# Design review: a minibinder for UPF0102 protein EX272_08615

The target is UPF0102 protein EX272_08615 from Chromatiales.

Target sequence: MTVGRGSTGALGEHAEQLAFRFLIDRGLQPVARNFRTRGGEIDLILLDGDCLAFVEVRCRRSARFTDPELTVDRHKQRKLVRTAALFAARHRAYAQHVMRFDVVAIEGDECPAIHWIKDAFRPNDSAL

Starting binder sequence: MFGDLKKAMRFLMKFTDKELKEIAKEYKKNGKSSKFVKSVGESFGLKLSEDTLILVKAVLDEFL

All structures and effects on binding described here are computed predictions, not measurements.

## Round 1: D17E

Binder D17, in helix 2, forms a salt bridge with target R92. In terms of predicted binding, D17E makes the binder superior to the starting design, and this variant becomes the incumbent.

E17 keeps the negative charge on a longer side chain, yet only grazes target R90 and R92. These contacts do not explain the gain.

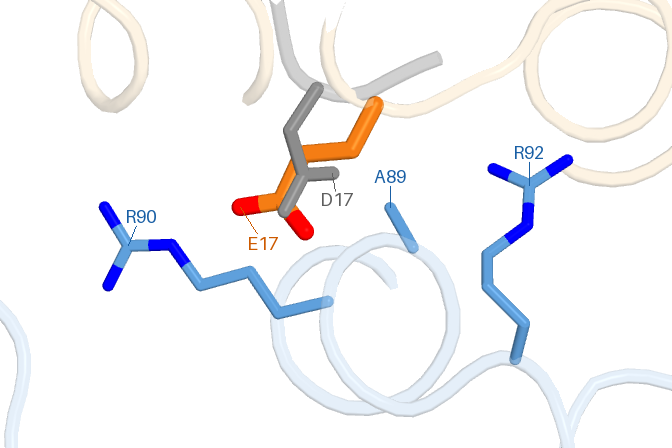
D17E beside target A89, R90 and R92, with the old side chain gray, the new one orange and target residues blue. Throughout, dashed lines are the polar contacts of just the one model drawn; some don't hold up in repeat predictions, and the text doesn't count them.

## Round 2: F2V

Binder F2, in the N-terminal loop, rests against target R122 and P123. The F2V change leaves predicted affinity essentially unaltered, so the incumbent stays.

V2 still meets target P123 but no longer R122. The reach of an aromatic ring therefore seems dispensable here.

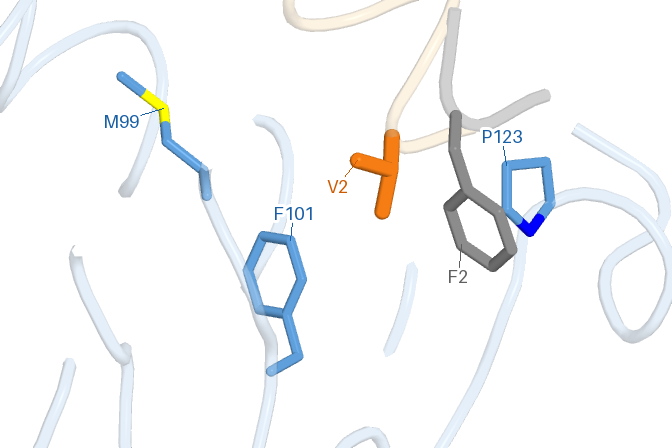
F2V near target M99, F101 and P123, with the old binder laid onto the new pose.

## Round 3: V59S

Binder V59, in helix 4, sits against target A85 and L86. On this prediction, V59S would make binding far weaker, and V59 is retained.

The variant cannot be placed reliably on the target. Serine is smaller than valine and polar, so it probably covers this nonpolar stretch of target helix poorly.

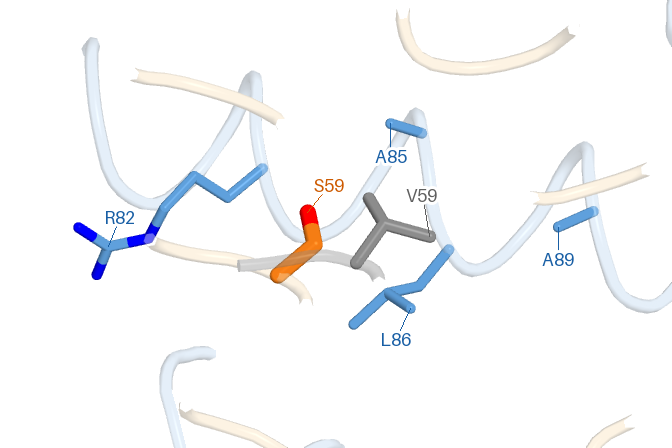
V59S with target R82, A85, L86 and A89.

## Round 4: E62L

In the incumbent, helix 4 residue E62 lies against target R38 and L86 and makes a backbone hydrogen bond with target R90. E62L is expected to make the binder far inferior to the incumbent, and is dropped.

No dependable binding mode emerges. Leucine could in principle suit target L86, but removing a carboxylate from between target arginines probably costs more than it offers.

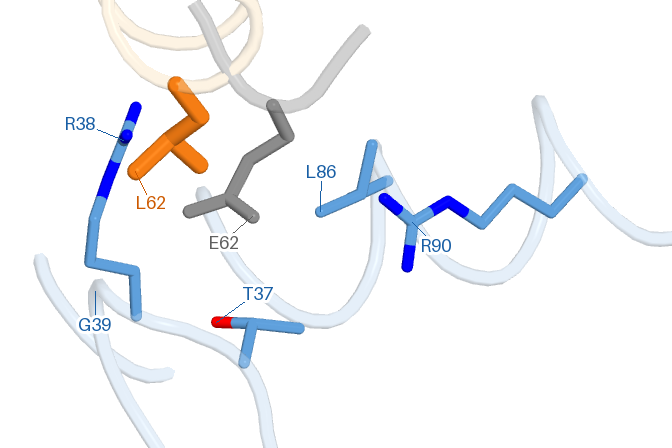
E62L with target T37, R38, G39, L86 and R90.

## Round 5: E62D

This substitution shortens binder E62, the acid that contacts target R38, L86 and R90. The E62D change increases predicted affinity and joins D17E in the incumbent.

D62 no longer lies against target R38, but keeps the L86 contact and the backbone hydrogen bond, and adds a salt bridge with R90. Binder L12 also gains a backbone hydrogen bond to target R92, and binder F63 meets target R90. The shorter side chain plausibly positions its charge better.

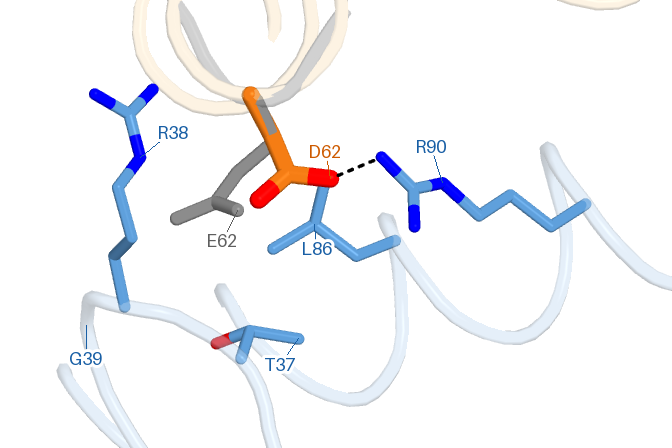
E62D with target T37, R38, G39, L86 and R90.

## Round 6: M1L

Binder M1, at the tip of the N-terminal loop, only brushes target D125. As modelled, M1L would make binding little different, and it is not carried forward.

L1 settles against target V81 and F121. Nonpolar contacts at a potentially mobile chain end may be too loosely held to add much.

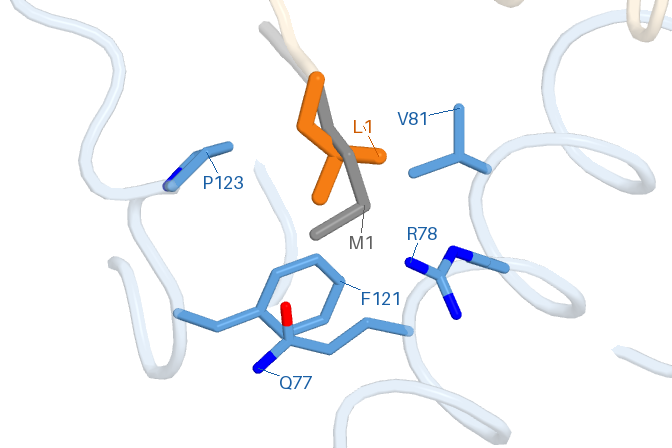
M1L with target Q77, R78, V81, F121 and P123.

## Round 7: M13R

Binder M13, in helix 1, leans on target R92 and A95. For binding the target, M13R is predicted to be inferior to the incumbent, which keeps M13.

R13 touches target A95 and Q96, while binder M1 gains contact with target R78 and binder M9 with target M99. Placing a positive charge near target R92 may outweigh these additions.

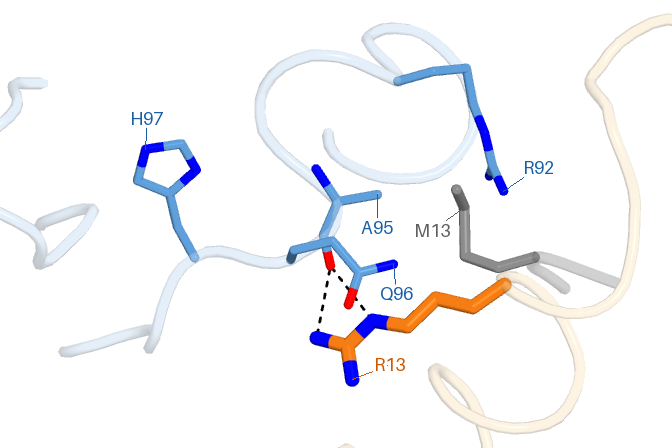
M13R with target R92, A95, Q96 and H97.

## Round 8: E17Q and D62N

Both substitutions turn a binder acid into an amide. E17 skims target R90 and R92, while D62 touches target L86 and holds R90 by a salt bridge and a backbone hydrogen bond. Together, E17Q and D62N sharply decrease predicted affinity, and neither is kept.

Q17 lies against target R90 and hydrogen-bonds to its backbone. N62 loses the salt bridge but retains its other contacts. Binder F63 gains target L86, and binder L12 loses its backbone hydrogen bond to target R92. Lost charge complementarity is the likely cause, though neither substitution is tested alone.

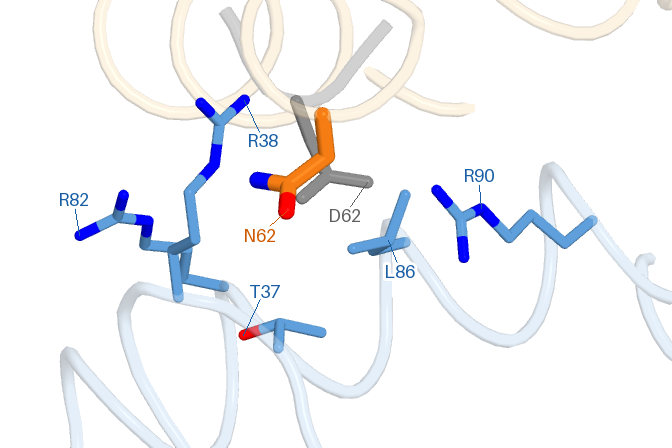
D62N with target T37, R38, R82, L86 and R90.

## Round 9: L5M and D61S

Binder L5, in helix 1, nestles among target V81, A85, M99 and F101. Binder D61, in helix 4, makes a backbone hydrogen bond with target R38. On this prediction, L5M with D61S would make binding much weaker, so the incumbent stands.

M5 trades target F101 for A84, S61 has no lasting target contact, and binder L12 loses its backbone hydrogen bond to target R92. A poorer nonpolar fit, the loss of an acid, or both could be responsible.

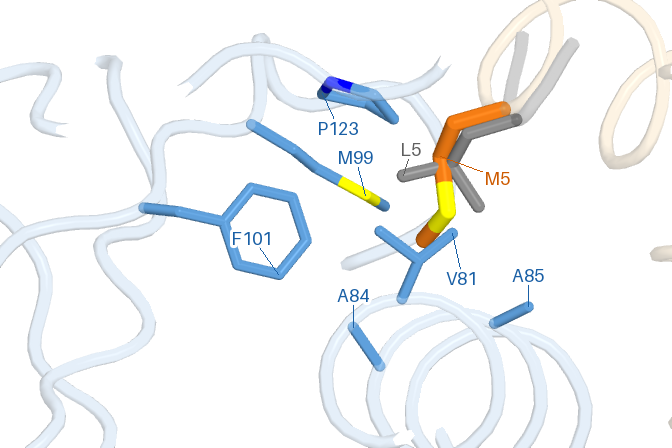
L5M with target V81, A84, A85, M99, F101 and P123.

## Round 10: V59M

Methionine replaces binder V59, which faces target A85 and L86 from helix 4. In computed binding, V59M leaves the binder far inferior to the incumbent and is discarded.

The bound arrangement is too uncertain to assign contacts. Taken with V59S, this suggests that the position needs a compact shape as well as nonpolar character.

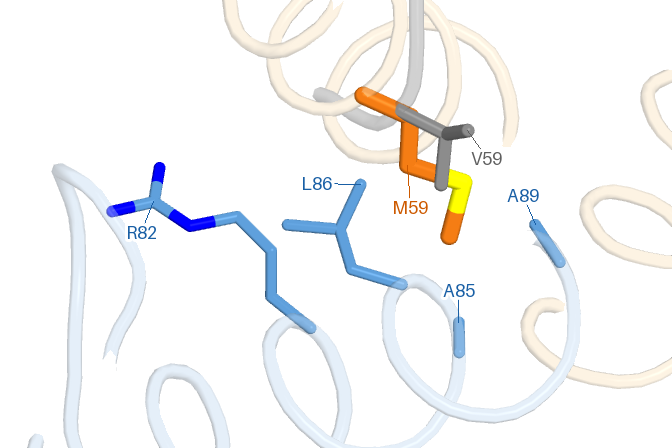
V59M with target R82, A85, L86 and A89.

## Round 11: V59Y and D62Y

Tyrosines replace binder V59, which touches target A85 and L86, and binder D62, which touches target L86 and pairs with R90. The V59Y and D62Y changes greatly decrease predicted affinity, and both are dropped.

The variant finds no convincing position on the target. Crowding at binder position 59 and lost charge at 62 would each fit earlier rounds, but their shares cannot be separated.

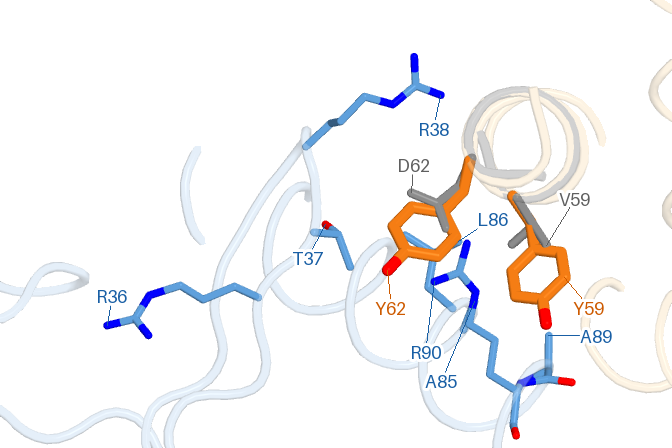
D62Y and V59Y laid onto the earlier design's pose, with target R36, T37, R38, A85, L86, A89 and R90.

## Round 12: A58Q

Binder A58, in helix 4, sets its methyl group against target R82. As predicted here, A58Q would make binding far weaker, and it is not adopted.

Q58 still lies against target R82, so the contacts do not account for the loss. One possibility is that the amide becomes partly buried without a hydrogen-bonding partner.

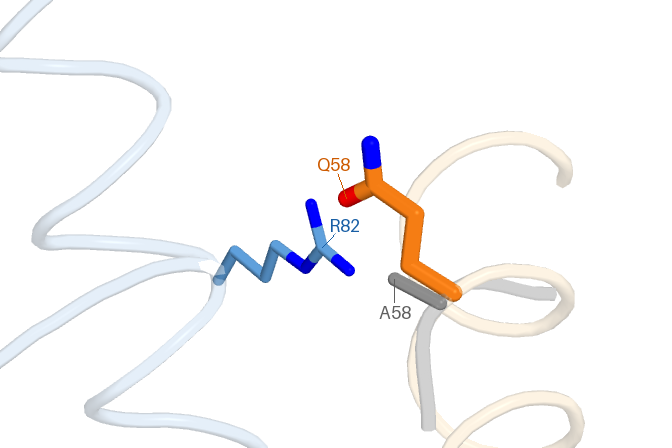
A58Q beside target R82.

## Round 13: F63K

Binder F63, near the end of helix 4, covers target A89 and R90. In terms of binding the target, F63K is expected to make the binder superior to the incumbent, and it is carried forward.

K63 hydrogen-bonds to the backbone of target A89. Binder V59 also gains target A89, and binder M13 exchanges target R92 for Q96. Backbone carbonyls near the end of a helix often lack partners, which may explain why a flexible donor suits this spot despite its positive charge.

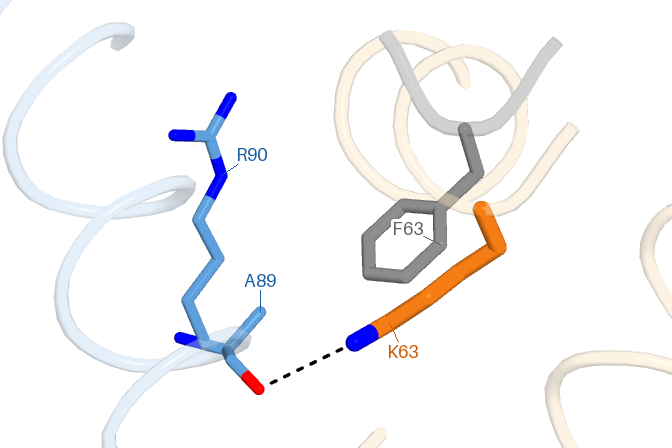
F63K beside target A89 and R90.

## Round 14: L5S

In the incumbent, L5 projects from helix 1 onto target A85, M99 and F101. The L5S change steeply decreases predicted affinity, so leucine stays.

No trustworthy complex is obtained. A small hydroxyl side chain probably cannot fill this hydrophobic patch or shield it from water as leucine does.

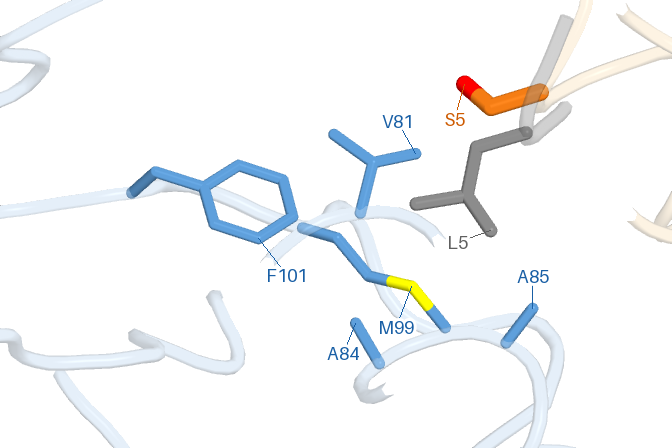
L5S laid onto the earlier design's pose, with target V81, A84, A85, M99 and F101.

## Round 15: L48F and A58L

Binder L48 is a loop residue with no persistent target contact, and binder A58 touches target R82. On this prediction, L48F with A58L would make binding stronger, and both enter the incumbent.

F48 likewise makes no persistent contact, whereas L58 spans target R82 and L86. Binder L12 now presses on target A89 and R92, while binder V59 gives up target A85 and L86. Broader nonpolar coverage by L58 is a plausible explanation, but F48 could act through the binder's fold, so the gain belongs to the pair.

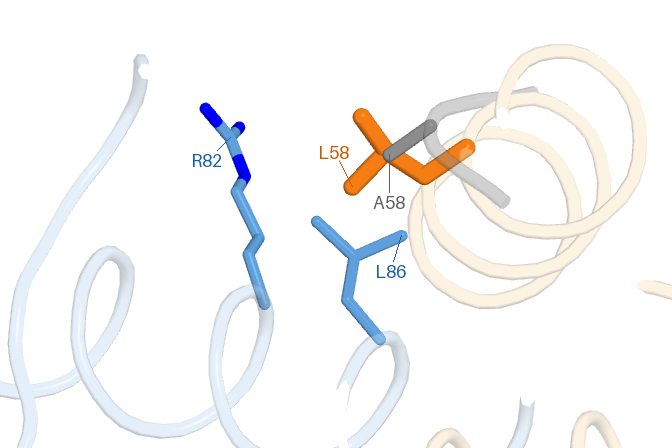
A58L beside target R82 and L86.

## Round 16: M13T

Binder M13, in helix 1, now contacts target A95 and Q96. In predicted binding, M13T puts the binder about on par with the incumbent, which remains unchanged.

T13 keeps the same partners, and binder I54 gains contact with target R82. A smaller uncharged side chain appears sufficient here.

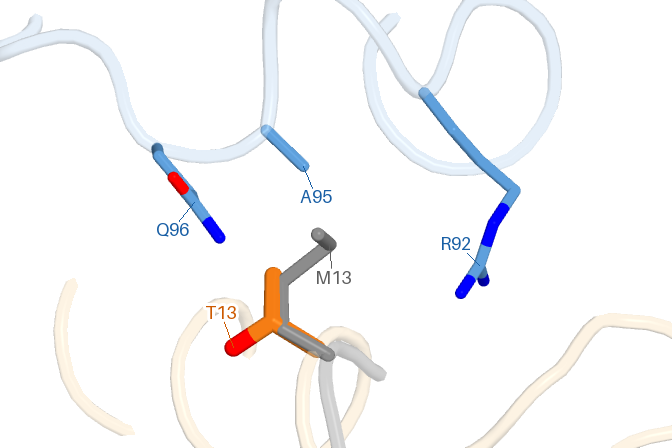
M13T with target R92, A95 and Q96.

## The final design

The best design is the incumbent from round 15, carrying D17E, L48F, A58L, E62D and F63K. It is predicted to bind far better than the starting design, and its interface is modelled with confidence.

Final binder sequence: MFGDLKKAMRFLMKFTEKELKEIAKEYKKNGKSSKFVKSVGESFGLKFSEDTLILVKLVLDDKL

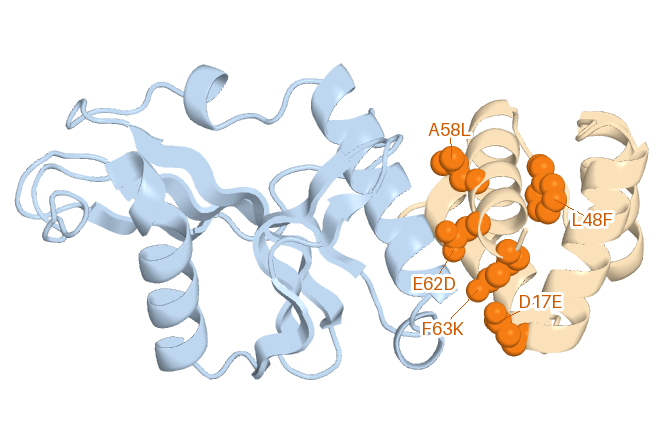
The final complex, with the target pale blue, the binder pale orange and side chains that differ from the start as orange spheres.

## What this target wants from a binder

The predictions favor a closely fitted nonpolar center supplied by binder helices 1 and 4. Leucine suits binder position 5, against target A85, M99 and F101. Position 59, beside target A89 in the final design, favors compact valine over serine or methionine. Leucine at 58 covers target R82 and L86, though it is only tested alongside L48F. Binder M9, L12 and L55 also line the interface, and binder F15 makes a backbone hydrogen bond with target R92, but none of these is varied.

Around that center, the predictions favor acids facing the target's arginines. Aspartate at binder position 62 pairs with target R90, and glutamate at 17 forms a salt bridge with target R92 in the final complex. At binder position 63, lysine donating a hydrogen bond to the backbone of target A89 is preferred to phenylalanine. Binder positions 1, 2 and 13 look more forgiving, accepting leucine, valine and threonine respectively with little predicted change.

The predictions argue against serine at binder positions 5 and 59, extra bulk at 59, glutamine at 58, arginine at 13 and removing the negative charge at 62.